# Designing a minibinder against a Bacillales galectin

Target, a galectin from Bacillales: MTVQIGSGFMGAEDILTSTENTEIVPPTDEKWINVKFSFYKFSFKNYQDCHIVVNGSRQFREAGQGFTSNEVDPKIYSFKIEEPGIQYIWSAAY

Starting binder: LPEKFAFIPEETIRRLIELYREAMKGDNEAFNEAWDMAEKIVEGKLNPADMVEIFLFLRREVKKQS

The predicted pose of the binder on its target:
């Protein structure tokens, strides 16, 4: 699935499957090279146990636990899934 | 919409669909309103991450109706 480019929000169009060290933020599309993203609303759901790295901080997520953040939390500028084969979905605002 | 979301009033679902339809046309305020509604819907009742499944449902519904 391709992340839709648009002002204001982006996210998965369907359930995705990770590869090793999948970078969700920053988006890896070449059109976002040199673009700094700071998401003030971020929602992520993993369907298998996994480890994520959020703004450099590694944490374990049980299947279904996910990670959410809103405008009162620190903005998300880096978000990775370490394991391959993890089904997930996400949505975010910028 | 999965059974875990059966508690959501039908009127609320229709409102979310309308907001997401406008968001898909580029209305960022409508997107943020839908986000805040979904966040409140899951608050205290479901895992916070379940809100993103609401967005998946809304995207599918808007595509069916367009």
């Amino acid at each position: 699935m391709t992340v839709q480019i648009g002002s204001g929000f982006m996210g998965a169009e369907d359930i995705l499957t990770s590869t090793e060290n999948t970078e969700i933020v920053p988006p890896t599309d070449e059109k976002w090279i040199n673009v700094k993203f700071s998401f003030y609303k971020f929602s992520f759901k993993n369907y298998q146990d996994c480890h994520i790295v959020v703004n450099g901080s590694r944490q374990f997520r049980e299947a279904g636990q996910g990670f959410t953040s809103n405008e009162v939390d620190p903005k998300i500028y880096s978000f990775k899934i370490e394991e391959p084969g993890i089904q997930y979905i996400w949505s975010a605002a910028y | 919409l999965p059974e875990k979301f059966a508690f959501i009033p039908e009127e609320t679902i229709r409102r979310l669909i309308e907001l997401y339809r406008e968001a898909m046309k580029g209305d960022n305020e409508a997107f943020n309103e839908a986000w805040d509604m979904a966040e409140k819907i899951v608050e205290g009742k479901l895992n916070p991450a379940d809100m993103v499944e609401i967005f998946l449902f809304l995207r599918r519904e808007v595509k069916k109706q367009s």

Every structure and binding effect described here was predicted by computation, not measured.

## 1. W35F and E39Q

The starting binder served as the first reference. In its helix 2, W35 lay against target K41, F42, S43, S91 and A92, while E39 hydrogen-bonded to target N70. With W35F and E39Q, predicted affinity held, and the reference stayed.

F35 retained target K41, F42 and S43, Q39 kept the hydrogen bond, and binder F31 now reached target A92. A smaller aromatic ring apparently sufficed.

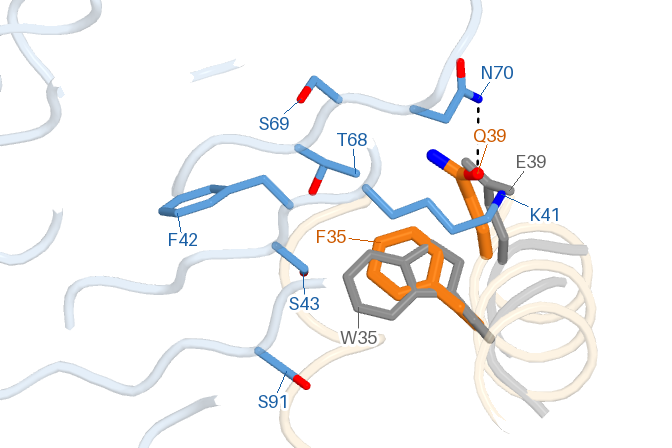
W35F and E39Q near target K41, F42, S43 and N70, with old side chains gray, new ones orange and target residues blue. Each close-up shows one of several predicted models, with close polar atoms joined by dashes; some don't hold up in repeat predictions, and the text doesn't count them.

## 2. E53K and F55T

In helix 3, E53 formed a salt bridge with target K45, hydrogen-bonded to Y47 and touched I89; binder F55 rested on target S91. The sequence containing E53K and F55T was predicted to bind more loosely and was dropped.

T55 still touched target S91, but K53 lost both polar links and placed a positive charge beside target K45. Repulsion was a likely cause, though neither edit was tested alone.

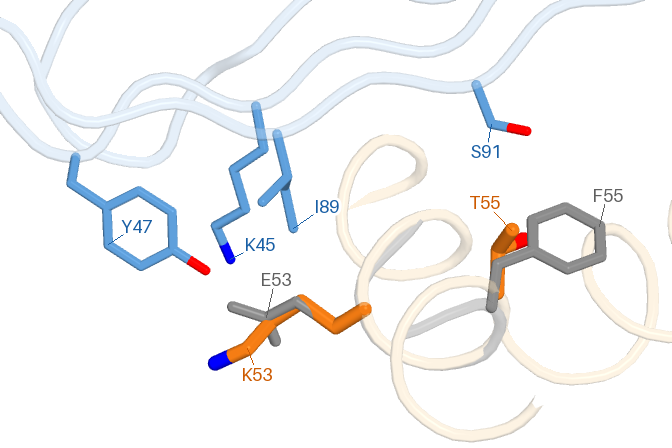
E53K and F55T with target K45, Y47, I89 and S91.

## 3. A23Y and W35D

A23 in helix 1 touched target F9, and binder W35 covered the target strand from K41 to S43. Predicted binding by the A23Y and W35D candidate trailed far behind that of the reference, which was kept.

No reliable bound arrangement emerged, so contacts could not explain the loss. Aspartate may have put charge where a broad ring was needed, or tyrosine may have crowded target F9.

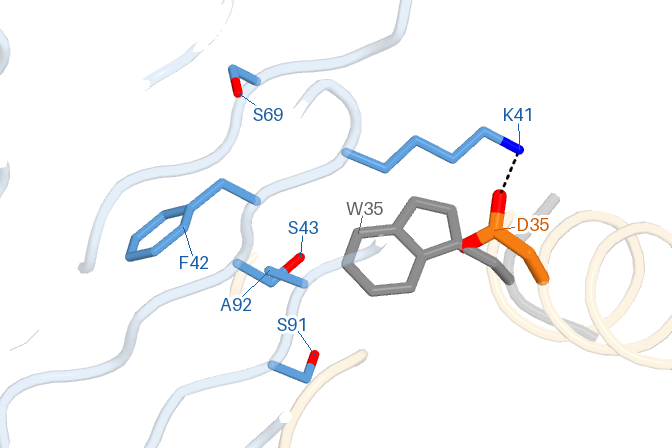
W35D with target K41, F42, S43, S91 and A92.

## 4. D36A and M51Q

D36 in helix 2 paired with target K41 but also sat near the negative E71. M51 in helix 3 touched target S43. After D36A and M51Q, computed affinity held, and neither edit was retained.

A36 made no lasting contact, while Q51 added a hydrogen bond to target S43. That bond, or relief from repulsion, may have offset the lost salt bridge.

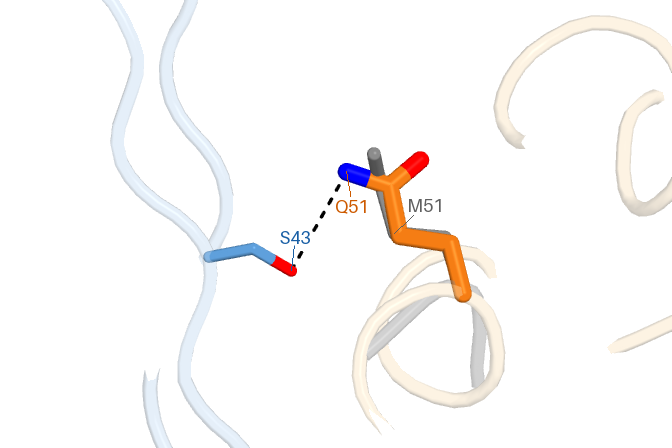
M51Q beside target S43.

## 5. E29D, N32H and E39Q

Along helix 2, E29 had no persistent partner, while N32 and E39 hydrogen-bonded to target Y40 and N70, respectively. The sequence containing E29D, N32H and E39Q bound with essentially unchanged tightness in the prediction, leaving the reference in place.

H32 packed against and hydrogen-bonded to target Y40 and K41, Q39 only grazed target N70, and D29 stayed out of the interface. The gains at one site may have balanced the loss at another.

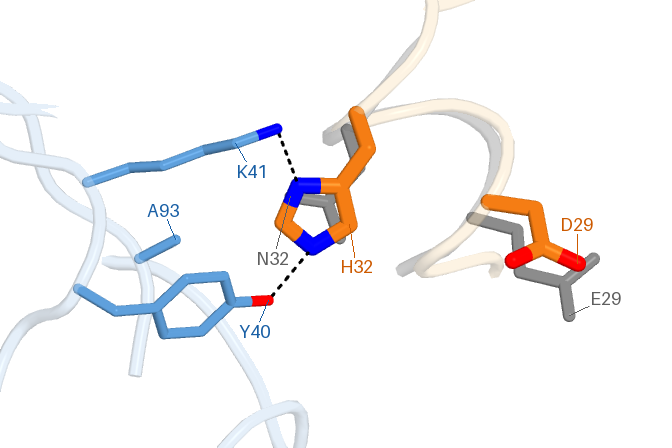
N32H and E29D with target Y40, K41 and A93.

## 6. N32Q and R59W

Binder N32 hydrogen-bonded to target Y40, and R59 in helix 3 formed a salt bridge with target E13. Modelled binding by the N32Q and R59W candidate resembled that of the reference, so it was not adopted.

Q32 preserved the hydrogen bond and lay against target Y40 and K41. W59 and binder L56 both leaned on target E13, suggesting that packing could stand in for the charge pair on this loop.

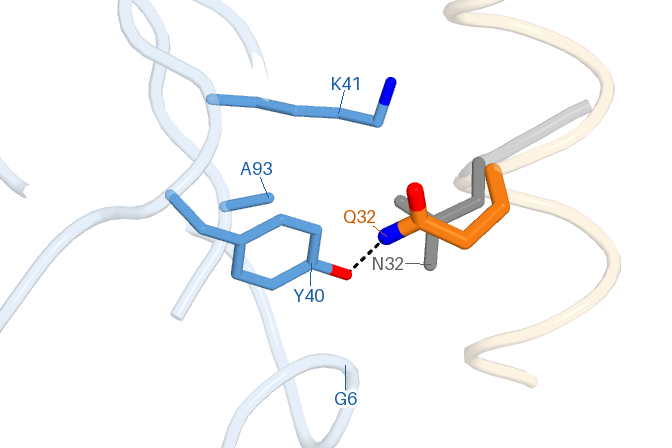
N32Q with target G6, Y40, K41 and A93.

## 7. A23E, D36P and E53Q

Binder A23 touched target F9, while D36 and E53 formed salt bridges with target K41 and K45. As a result of A23E, D36P and E53Q, predicted affinity decreased, and the edits were discarded.

E23 still touched target F9 and Q53 hydrogen-bonded to target K45, but P36 had no stable partner and both salt bridges were gone. Proline could also have strained helix 2, since it lacks the backbone hydrogen that helices use. Any of these edits might have contributed.

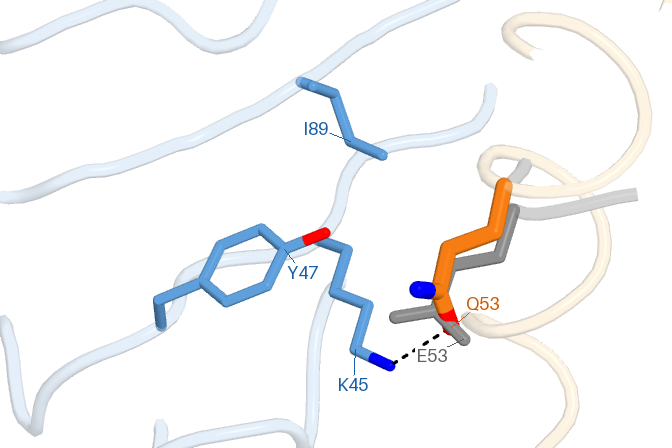
E53Q with target K45, Y47 and I89.

## 8. N32E and R59N

In the reference, N32 bonded to target Y40 and R59 paired with target E13. The sequence containing N32E and R59N was expected to bind about as tightly, and the reference stood.

E32 maintained the hydrogen bond, whereas N59 scarcely reached target E13. Binder position 32 seemed to accept varied polar side chains, and the salt bridge from position 59 again looked dispensable.

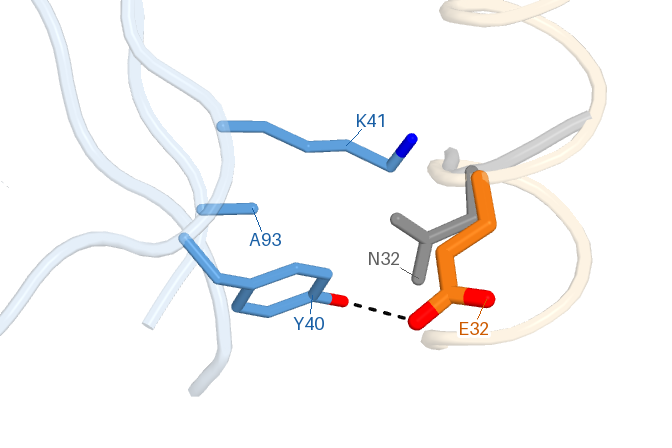
N32E with target Y40, K41 and A93.

## 9. W35T and F55Y

Binder W35 spanned target K41 to S43 as well as S91 and A92, and binder F55 also met target S91. Computed binding by the W35T and F55Y candidate trailed that of the reference, and it was set aside.

Y55 stayed on target S91, but T35 offered only a hydrogen bond to target K41. Binder N32 lost its bond to target Y40, and binder M51 its packing against target S43. Removing the ring at position 35 probably loosened the surrounding interface.

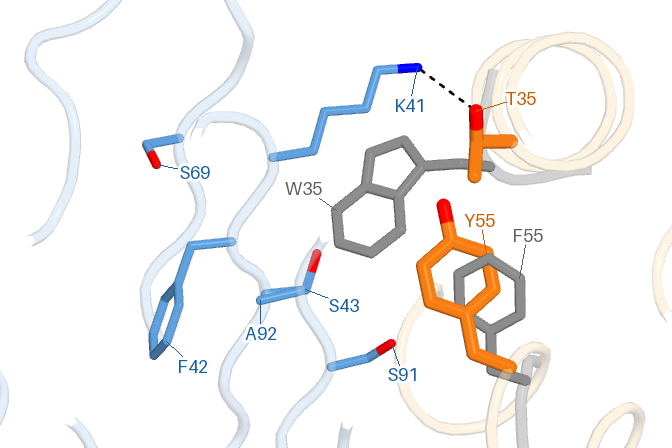
W35T and F55Y with target K41, F42, S43 and S91.

## 10. V52T and R60K

In helix 3, V52 nestled against target S43, I89, W90 and S91, and R60 paired with target D14. As a result of V52T and R60K, predicted affinity increased, and this candidate became the reference.

T52 kept most of the packing and added hydrogen bonds to target S43 and the backbone of F44. K60 preserved the salt bridge. Threonine resembles valine in shape but carries a hydroxyl, a plausible source of the gain, although R60K could have shared in it.

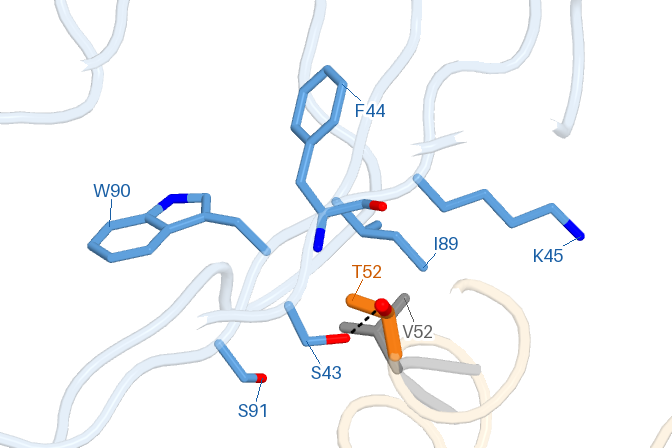
V52T with target S43, F44, I89 and W90.

## 11. N28I and T52V

N28 in helix 2 hydrogen-bonded to the target backbone at G6 and S7, and binder T52 bonded to target S43 and F44. The sequence containing N28I and T52V was predicted to bind with little change in tightness, so the reference kept N28 and T52.

Both sites traded hydrogen bonds for packing: I28 lay on target G6, G8 and F9, and V52 on target S43, K45 and I89 to S91. A benefit from isoleucine may have cancelled a cost from valine, or both may have mattered little.

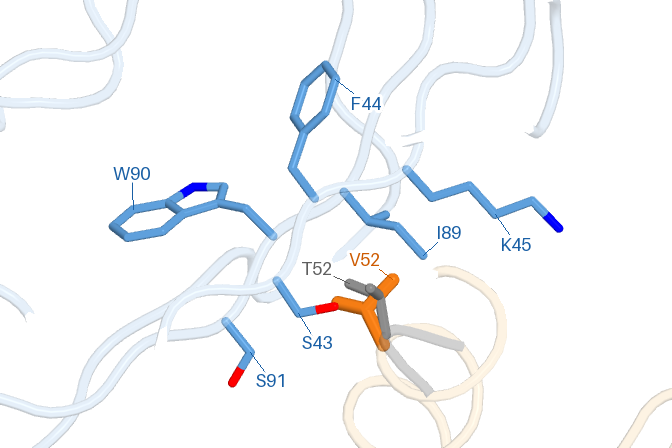
T52V with target S43, F44, K45, I89, W90 and S91.

## 12. P48A and L56A

In helix 3, P48 only brushed target T68, whereas L56 packed against target E13 and D14. Predicted binding by the P48A and L56A candidate fell short of the reference, and neither edit went forward.

A48 remained marginal, and A56 hardly reached target A12 and E13. Lost leucine packing seemed the likelier cause, though removing proline might have altered the start of the helix.

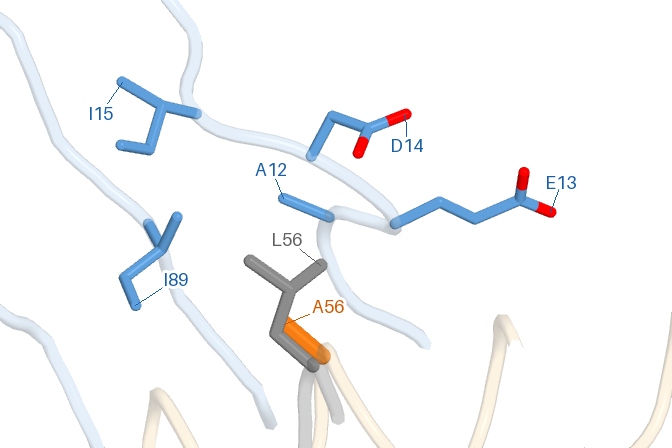
L56A with target A12, E13 and D14.

## 13. N28I, W35F and E39Q

In helix 2 of the reference, N28 bonded to the backbone of target G6 and S7, W35 covered the target strands around S43 and S91, and E39 only skimmed target N70. As a result of N28I, W35F and E39Q, computed affinity increased greatly, giving a new reference.

I28 lay across target G6, G8 and F9, F35 covered target K41 to S43, and Q39 hydrogen-bonded to target N70. Binder Y20 and M24 also reached target F9, and binder F31 reached target A92.

Glycines leave backbone exposed, which may have suited the nonpolar isoleucine. Yet these edits had brought no net gain in candidates 1 and 11, both of which had V52. The benefit therefore appeared to depend on the combination, possibly including T52.

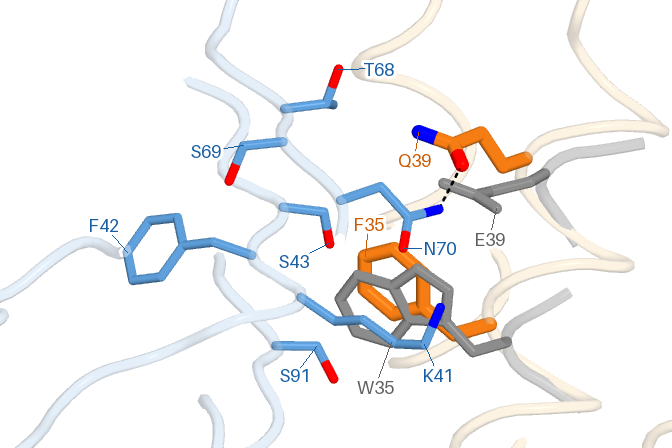
W35F and E39Q with target K41, F42, S43 and N70.

## 14. D36E and E53K

Binder D36 paired with target K41 and hydrogen-bonded to N70, while binder E53 engaged target K45, Y47 and I89. The sequence containing D36E and E53K was predicted to bind far more loosely and was rejected.

The binder could not be placed with confidence, leaving its new contacts unknown. As in candidate 2, a lysine facing target K45 was the main suspect, although the longer acid at position 36 might also have fitted poorly.

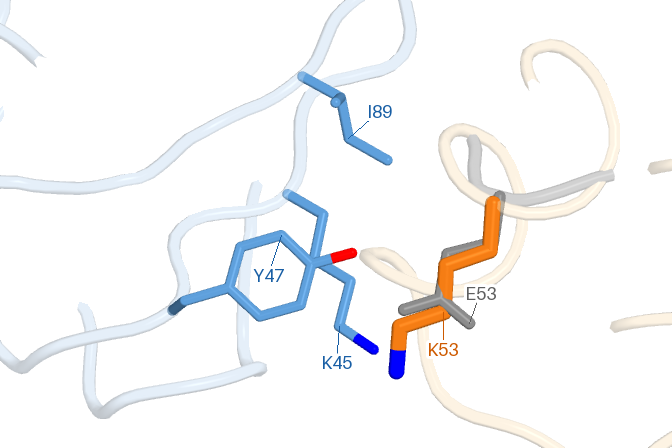
E53K, with the candidate laid onto the reference's pose, near target K45, Y47 and I89.

## 15. N47E and F55H

N47, in the binder loop before helix 3, hydrogen-bonded to the backbone of target G64, and F55 rested on target S91. Modelled binding by the N47E and F55H candidate surpassed that of the reference, and both edits were carried forward.

E47 made only glancing contact with target G64, while H55 both packed against and hydrogen-bonded to target S91. Binder Y20 also bonded to that serine, as it and M24 left target F9. Binder R59 and K60 gained packing against target G11 and D14. Polar partners for the serine hydroxyl plausibly helped, though the edits were not separated.

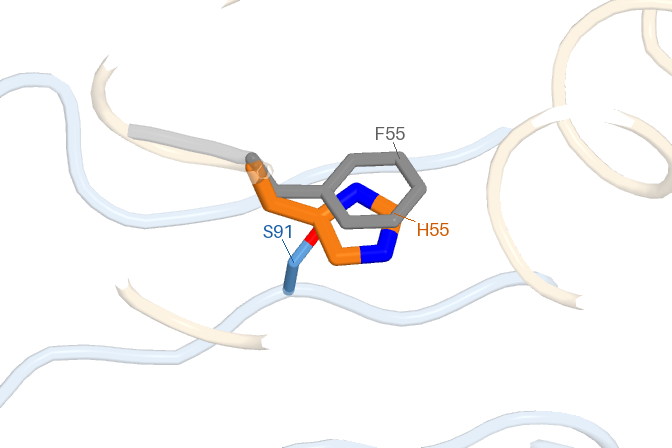
F55H beside target S91.

## 16. F35L and D36K

Binder F35 covered target K41, F42 and S43, and binder D36 linked to target K41 and N70. As a result of F35L and D36K, predicted affinity decreased sharply, and the reference was retained.

L35 touched only target K41, and K36 found no lasting partner. Binder Y20 lost its bond to target S91, and I28 slipped off target G6 and G8. Losing the flat ring while placing a positive charge near target K41 probably unsettled the wider interface.

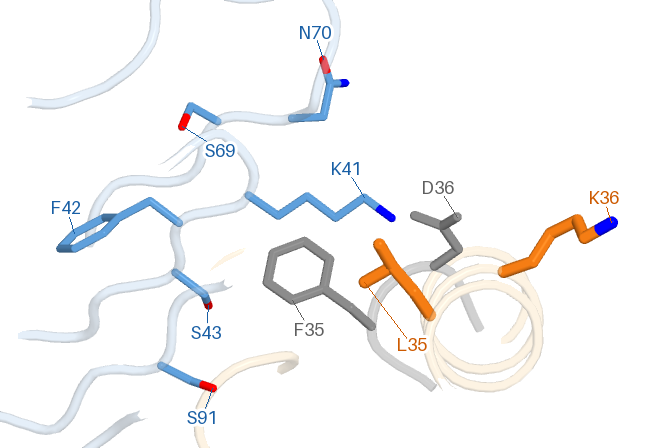
F35L and D36K with target K41, F42, S43 and N70.

## What this target wants from a binder

The best design was candidate 15: LPEKFAFIPEETIRRLIELYREAMKGDIEAFNEAFDMAQKIVEGKLEPADMTEIHLFLRKEVKKQS

It carried N28I, W35F, E39Q, N47E, V52T, F55H and R60K. It was predicted to bind far better than the starting binder, with a confidently modelled interface.

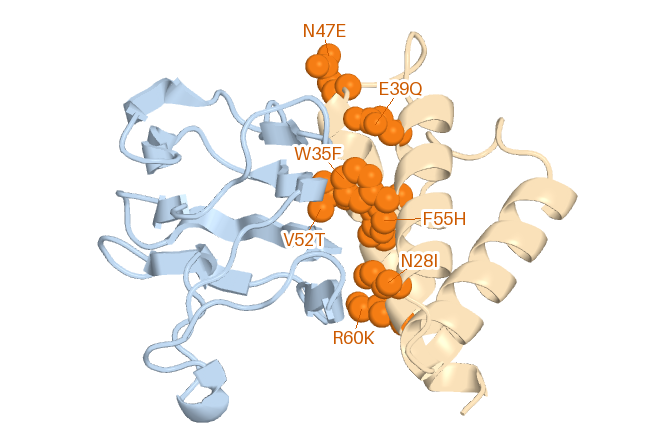
The whole final complex, with the target pale blue, the binder pale orange and side chains that differ from the start as orange spheres.

The predictions favored a nonpolar face on binder helix 2: I28 over target G6, G8 and F9, F31 against target F9, A92 and A93, and an aromatic ring at position 35 over target K41 to S43. On helix 3, they favored side chains that both packed and hydrogen-bonded, with T52 at target S43 and H55 at target S91. Every gain came from edits made in combination.

Around this core, the favored designs kept an acidic E53 facing target K45, a leucine at position 56 against target E13 and D14, and a positive residue at position 60 near target D14. Binder positions 32 and 59 were more forgiving, and position 36 tolerated alanine alongside M51Q.

The changes to avoid, each seen only with other edits in candidates of lower predicted affinity, were a nonaromatic residue at binder position 35, lysine or glutamine at 53, alanine at 56, and proline, glutamate or lysine at 36.